# A minibinder for a methyltransferase-type DNA-binding domain

The target was a Chloroflexota protein containing a methylated-DNA-[protein]-cysteine S-methyltransferase DNA-binding domain. Its site combined helices bearing hydrophobic and basic side chains with neighboring loops and both ends of the chain.

Target sequence: MNLPSPPDPQAFYEQVWLICKQIPAGRVTTYGQIASMIPPPAGIDPQIYQRIAPRWVGDAMTRAFSEDMVEGDHPAAVPWQRVINSQGRIAMREGGHGYREQMVRLEAEAVEFDSRDRVDFNRFGWEGPPQAWLTEHGFKQPKSLRAGSTHRSSDDSPEQLSLFP

Starting binder, 85 residues: SSEETVNNLIKVISKIKDIKEFGKEMRKAAPILKKLGIKPSDFILMLLYYMNQNGIKNSPEQLAVLSKFQAKYDGGDGDDYYYDD

A model of the two together, with the target as the first chain:
């Protein structure tokens, strides 16, 4: 709710959108995976950045969603629908228009939801952009979605779980 | 406003050096955050970010207090942040 913005919000959002445009149809990523590819802005402790950046990615997706609802089927549109939370669920408010729209679009891309409305990252998770593309844009290696969707062992330490989502 | 209230809590807590008083002020914030509908995890992120941006270092003891605060008042693992449409 009252989280601070990135130091240069537009610059950060443009990096998010650039990465998002690389997600193939029929694949999904998470706010955290996108955030893991973007180097921390200067002046922010990397450990603090790691926790807040996924929320900033979410803000970028809200802007992409809003623009898409106004302009419709634009070929250069950011594929905001391909970004879901680390639990494999749509992160928009359940029962809202955006929640339904995202589900419909993902199903049209042949992404499947199980009986609990979760997407299986082992089947549909994005591996990230090619290494050459990451290097060209100064982005970091993405974290793996398989550990986030089916295993949480490395990130489940008590000290990190409560403060470091 | 709720934003002013939260910002004032952050400013007060960020200045506290004594760990016992830090914990006391965190616990006093809990009912206020609940009344305002602010998640403990969000408040902790705001506090940590504010302290970082103002050059205020966190001690391991402060981080332990914040961890206990989140565990007590957040109500479980929690899902990712929900975004409005």
């Amino acid at each position: 709710m009252n989280l601070p913005s990135p130091p240069d919000p537009q610059a950060f959002y443009e990096q998010v959108w650039l990465i998002c445009k690389q997600i193939p149809a029929g694949r999904v990523t998470t706010y955290g995976q996108i955030a893991s590819m973007i180097p921390p802005p200067a002046g922010i402790d990397p450990q603090i950045y790691q926790r807040i950046a996924p929320r900033w990615v979410g803000d970028a997706m809200t802007r992409a969603f809003s623009e898409d609802m106004v302009e419709g089927d634009h070929p250069a549109a950011v594929p905001w629908q391909r970004v879901i939370n680390s639990q494999g669920r749509i992160a928009m408010r359940e029962g809202g228009h955006g929640y339904r729209e995202q589900m419909v679009r993902l199903e049209a891309e042949a992404v499947e939801f199980d009986s609990r409305d979760r997407v299986d990252f082992n089947r549909f998770g994005w591996e990230g952009p090619p290494q050459a593309w990451l290097t060209e844009h100064g982005f970091k290696q993405p974290k793996s979605l398989r550990a986030g969707s089916t295993h949480r062992s490395s990130d489940d330490s008590p000290e990190q779980l409560s403060l470091f989502p | 406003s709720s934003e002013e209230t939260v910002n004032n809590l952050i400013k007060v807590i960020s200045k506290i050096k004594d760990i016992k008083e830090f914990g006391k002020e965190m616990r006093k914030a809990a009912p206020i955050l609940k009344k305002l509908g602010i998640k403990p995890s969000d408040f902790i992120l705001m506090l940590l970010y504010y302290m970082n941006q103002n050059g205020i270092k966190n001690s391991p003891e402060q981080l332990a207090v914040l961890s206990k605060f989140q565990a007590k008042y957040d109500g479980g693992d929690g899902d990712d942040y929900y975004y409005d449409d």

All structures and effects described here came from computational prediction, and none was measured.

At the start, the binder's third helix lay against target Ile48, Arg51, Ile52 and Arg55, while its tail, rich in aspartate and tyrosine, reached target Tyr31 and Ala91. Each design was compared with its parent, the best design up to that point, and replacements were carried forward only when a design became the new parent.

## The fourth helix and the loop before it

L66F, in the binder's fourth helix, left predicted binding about the same. Leu66 had no consistent partner, whereas the phenylalanine reached target Phe164. The added aromatic contact brought no evident benefit, and the starting binder remained the parent.

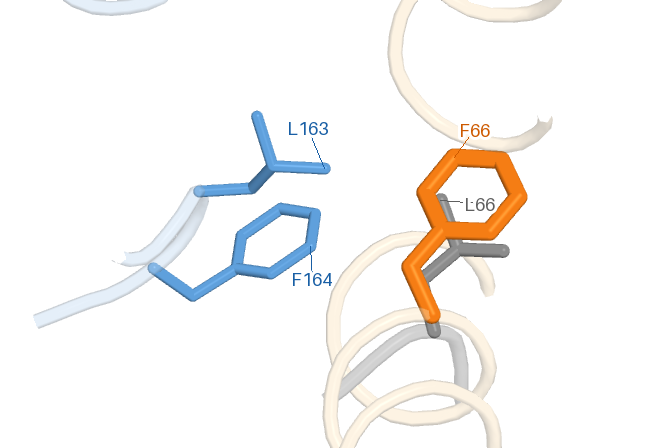
L66F is shown with the old side chain in gray, the new one in orange, and target Leu163 and Phe164 in blue. These views use one predicted model apiece and draw its polar contacts as dashes; only those that persist from model to model count as bonds in the text.

L63F, a turn earlier in that helix, was strongly favored by the calculation. Leu63 had only grazed target Leu163, but Phe63 rested against target Gln47 and Ile48. The binder shifted, bringing its Leu66 and Ser67 to target Arg51. The larger ring probably helped seat the fourth helix on this helical patch. This design became the parent.

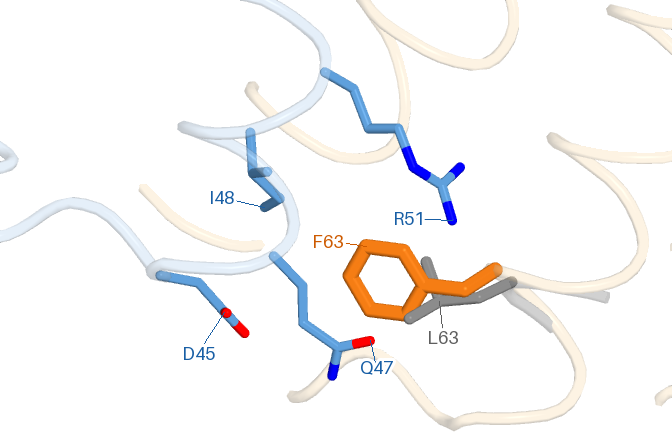
L63F is shown with target Asp45, Gln47, Ile48 and Arg51, the old binder overlaid on the new pose.

N58P, in the loop before the fourth helix, was predicted to strengthen binding and was kept. Asn58 had brushed target Ile48, and proline made fuller contact with it. Proline offers a nonpolar ring and restricts the backbone, either of which may have helped. The binder also moved, giving its Asn52 a hydrogen bond to the backbone of target Gly43 and separating its Lys39 from the similarly charged target Arg55.

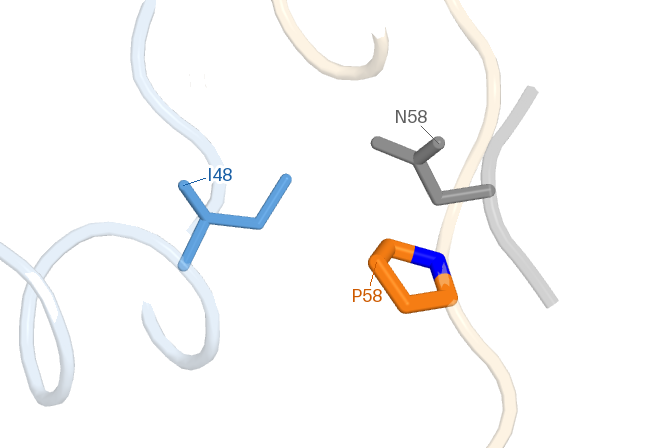
N58P is shown with target Ile48.

The calculation favored P60D, S67D and F69L, made together in the fourth helix. Asp67 formed a salt bridge with target Arg51, which serine had scarcely reached. Leu69 met target Leu163 and Asp60 skimmed target Gln47, where neither predecessor had a lasting contact. As the pose adjusted, binder Lys57 engaged target Asp45 and Gln47. Charge pairing was a plausible contributor, but no replacement was tested alone. All three passed into the new parent.

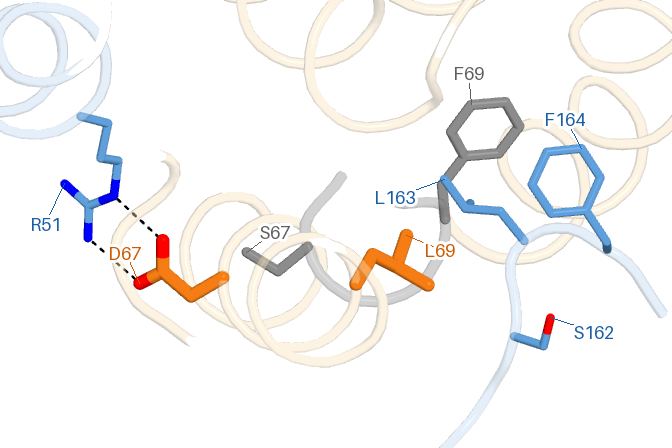
S67D and F69L are shown with target Arg51, Ser162, Leu163 and Phe164.

## The second and third helices and the tail

I44S, in the third helix, was neither favored nor disfavored by the calculation. Neither side chain held a contact with the target, which may explain why a small polar residue could stand in for a hydrophobic one. The tail exchanged some contacts, and the parent was retained.

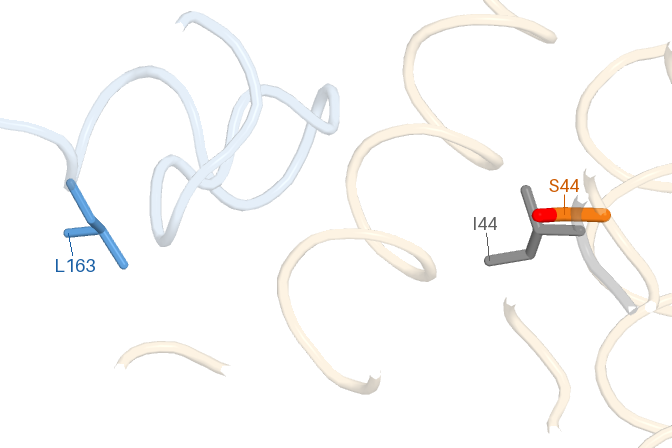
I44S is shown with target Leu163.

Predicted binding hardly changed with R27W in the second helix. Arg27 had lightly touched target Leu163 and Pro165, and tryptophan found no regular partner, so its large ring apparently added nothing to the interface.

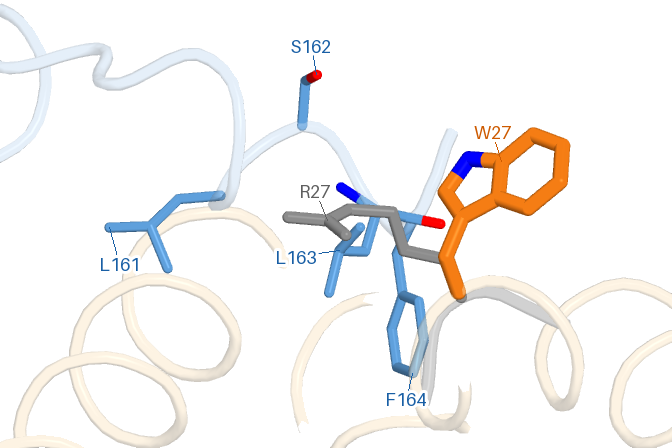
R27W is shown with target Leu161, Ser162, Leu163 and Phe164.

N52M in the third helix, with Y81L and Y82I in the tail, was predicted to weaken binding greatly. Binder Asn52 had hydrogen-bonded to the backbone of target Gly43 and Asp45; methionine stayed against that region without those bonds. Binder Tyr81 had bonded to the target backbone at Pro54, Arg55 and Met92, and binder Tyr82 at Ala91. In the altered pose, Leu81 and Ile82 kept none of these bonds. Losses in either region could have explained the result.

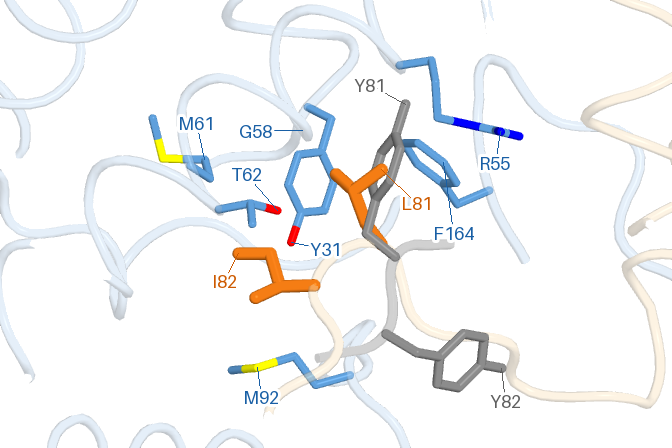
Y81L and Y82I are shown with target residues including Tyr31, Arg55, Gly58 and Met92.

L36F, in the second helix, made no appreciable difference to the prediction. Neither leucine nor phenylalanine engaged the target, so the extra bulk seemed to lie outside the interface.

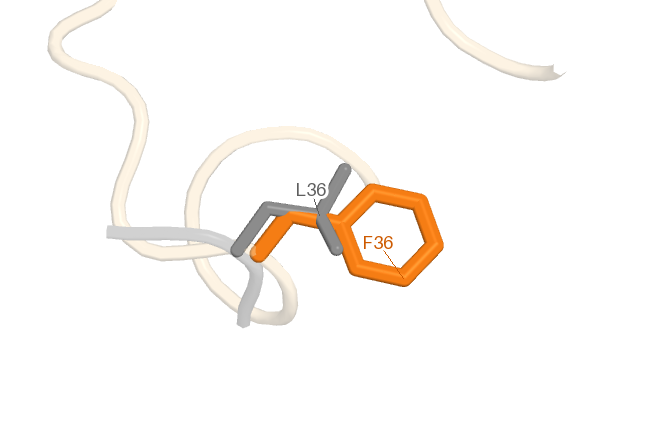
L36F is shown with no target residue near enough to draw.

The combination of D42M in the third helix, K72T in the fourth and D79E in the tail was neutral in the calculation. Met42 kept the contact with target Leu3 but gave up the salt bridge to target Arg55. Thr72 lacked the lysine's faint contacts, and Glu79 only grazed target Asn85, losing the aspartate's bond to the backbone of target Ser86. The contacts did not explain why these losses cost so little.

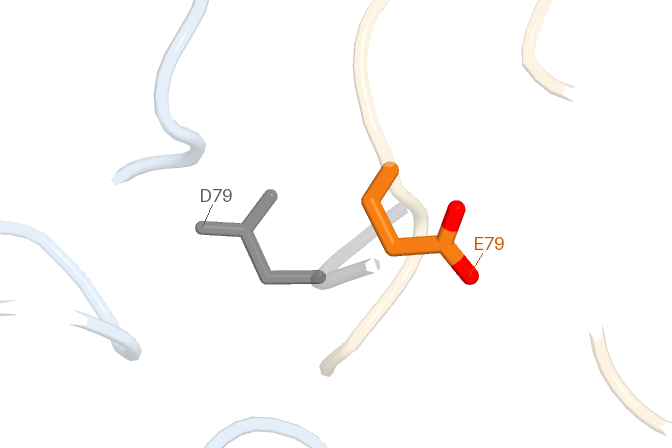
D79E is shown with the old binder overlaid on the new pose and no target residue within drawing range.

R27Q, in the second helix, left predicted binding level with the parent's. Like tryptophan, glutamine lost the arginine's glancing contacts with the target's C-terminal end, suggesting that they contributed little.

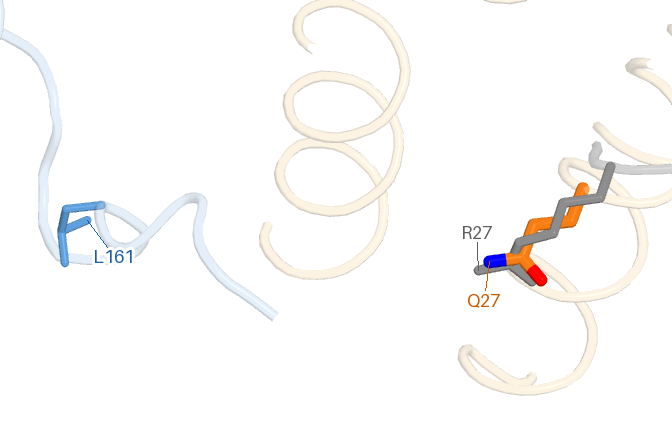
R27Q is shown with target Leu161.

N52Y, together with the tail replacements D79F and Y83F, was strongly disfavored by the calculation. Tyr52 lay against target Gly43 and Ile44 but lacked the asparagine's hydrogen bonds. Phe79 lost the aspartate's contacts with target Tyr31, Asn85 and Ser86, while Phe83 kept target Met92 but left Thr62 and Phe65. Position 52 was again a suspect, although the tail changes could have shared the blame.

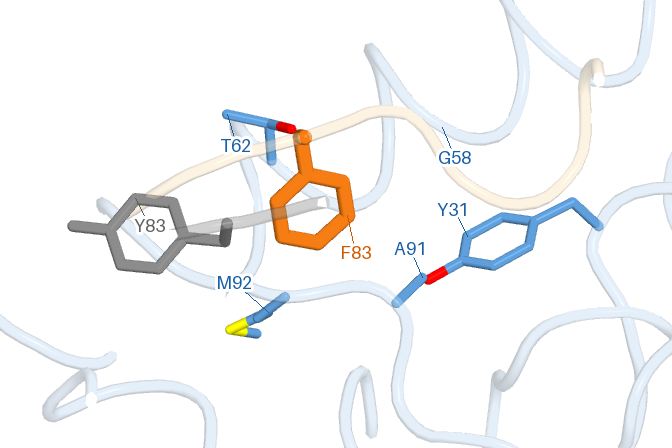
Y83F is shown with target Tyr31, Gly58, Thr62, Ala91 and Met92, the old binder overlaid on the new pose.

On its own, N52F was predicted to weaken binding sharply. The ring touched target Gly43, Ile44 and Ile48 but could not hydrogen-bond to the backbone there. The binder shifted, its Leu48 losing target Ile48 and Arg51 and its Tyr49 losing target Ile52. This design isolated position 52 and suggested that the target loop needed a compact polar partner: an amide can both donate and accept hydrogen bonds, which nonpolar contact apparently could not replace.

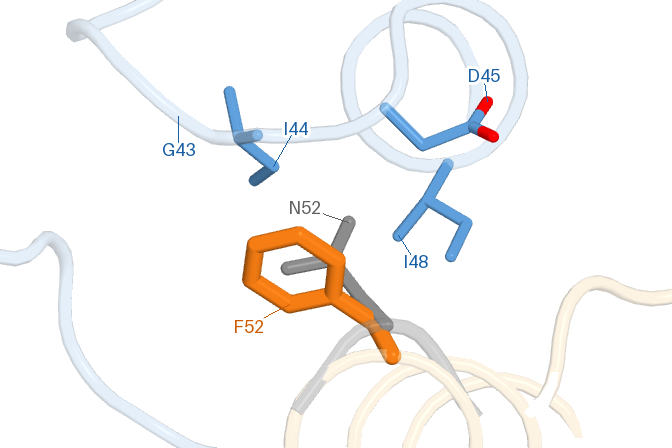
N52F is shown with target Gly43, Ile44, Asp45 and Ile48.

M46K in the third helix, Y73F in the fourth and Y82D in the tail together had little effect on predicted binding. Lys46 kept target Met1 and traded contact with target Leu3 for a bond to the backbone of Asn2. Phe73 lost target Phe164. Asp82 formed a salt bridge with target Arg93 in place of the tyrosine's packing and its backbone bond to target Ala91. Gains and losses may have balanced in the shifted pose.

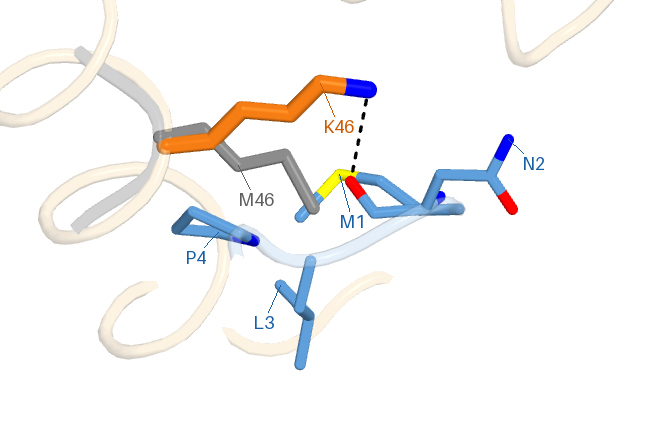
M46K is shown with target Met1, Asn2, Leu3 and Pro4.

N52I, combined with D79A and Y81W in the tail, was heavily disfavored by the calculation. Ile52 touched target Asp45 and Ile48 but, like the other replacements there, made no bonds to the target backbone. Ala79 retained only target Tyr31. Trp81 hydrogen-bonded to that tyrosine and reached target Met61 and Thr62, yet lost the backbone bonds of Tyr81. The result fitted a need for Asn52, without excluding a cost from the tail.

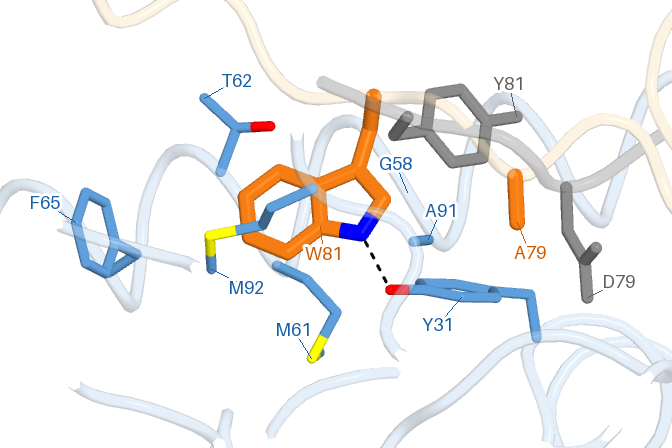
Y81W and D79A are shown with target residues including Tyr31, Met61, Thr62 and Met92.

## Contacts with the target's loops and C-terminal end

With P40F, early in the third helix, predicted binding stayed much as it was. Pro40 had rested against target Phe164, whereas phenylalanine made no persistent contact. As at binder positions 66 and 73, gaining or losing contact with Phe164 seemed to matter little.

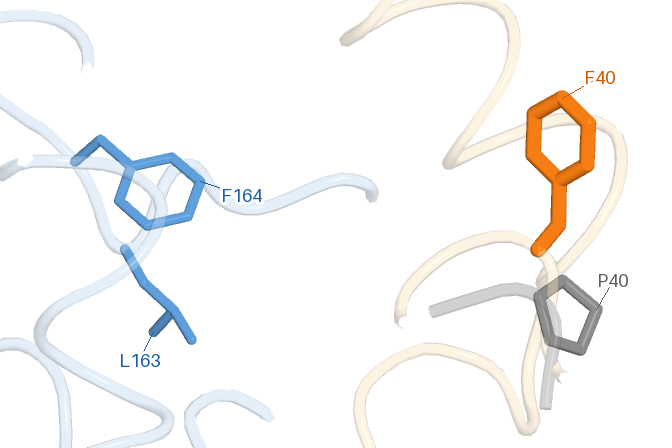
P40F is shown with target Leu163 and Phe164.

K57L in the loop after the third helix, K72S in the fourth helix and D77H in the tail came out about even with the parent in the calculation. Leu57 still touched target Asp45 but lost the lysine's salt bridge to it and the hydrogen bond to target Gln47. Ser72, like the lysine it replaced, only skimmed the target, and His77 lost the aspartate's bond to target Ser86. Such polar contacts may yield little where water competes for them.

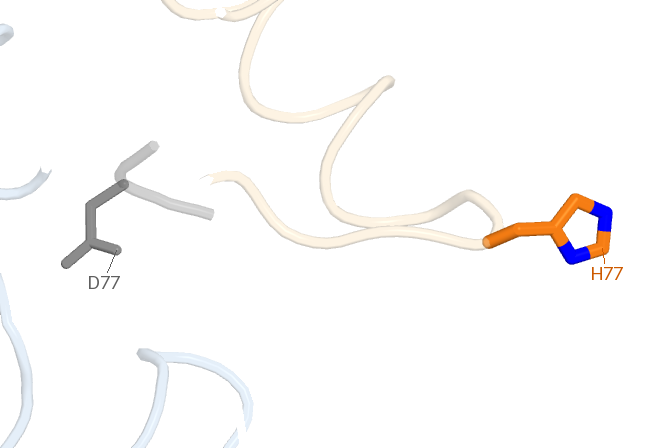
D77H is shown with the old binder overlaid on the new pose and no target residue close enough to appear.

## The whole interface

The best design carried N58P, P60D, L63F, S67D and F69L. It was predicted to bind far more strongly than the start, and its interface was modelled with confidence.

Final sequence: SSEETVNNLIKVISKIKDIKEFGKEMRKAAPILKKLGIKPSDFILMLLYYMNQNGIKPSDEQFAVLDKLQAKYDGGDGDDYYYDD

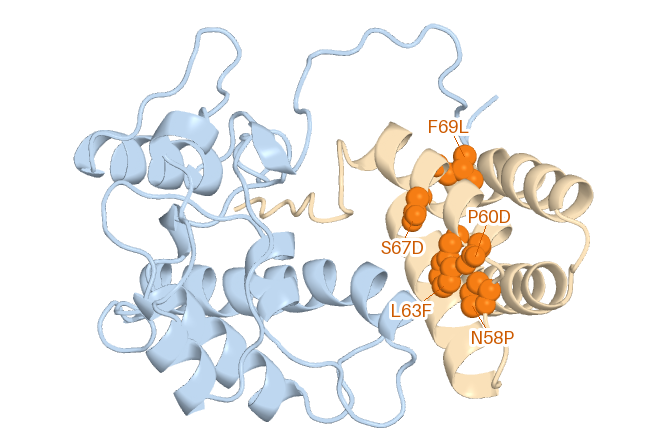
The final complex is shown with the target in pale blue, the binder in pale orange, and side chains that differ from the start as orange spheres.

The predictions favored a binder gathered around target Ile48 and its neighbors. That meant an aromatic ring at binder position 63, proline at 58, and asparagine at 52 to bond with the backbone of target Gly43 and Asp45. An acid at binder position 67 facing target Arg51 was favored as part of a group with Asp60 and Leu69. Binder Leu45, Leu48 and Tyr49 supplied the adjoining hydrophobic surface, although they were never varied.

Above all, the predictions argued against hydrophobic or aromatic residues at binder position 52. They also supported keeping binder Tyr81, with less certainty because it was only replaced alongside Asn52. They gave no reason to add bulk away from the interface or to pursue target Phe164, and they tolerated the loss of several polar contacts, including the salt bridges of binder Asp42 and Lys57.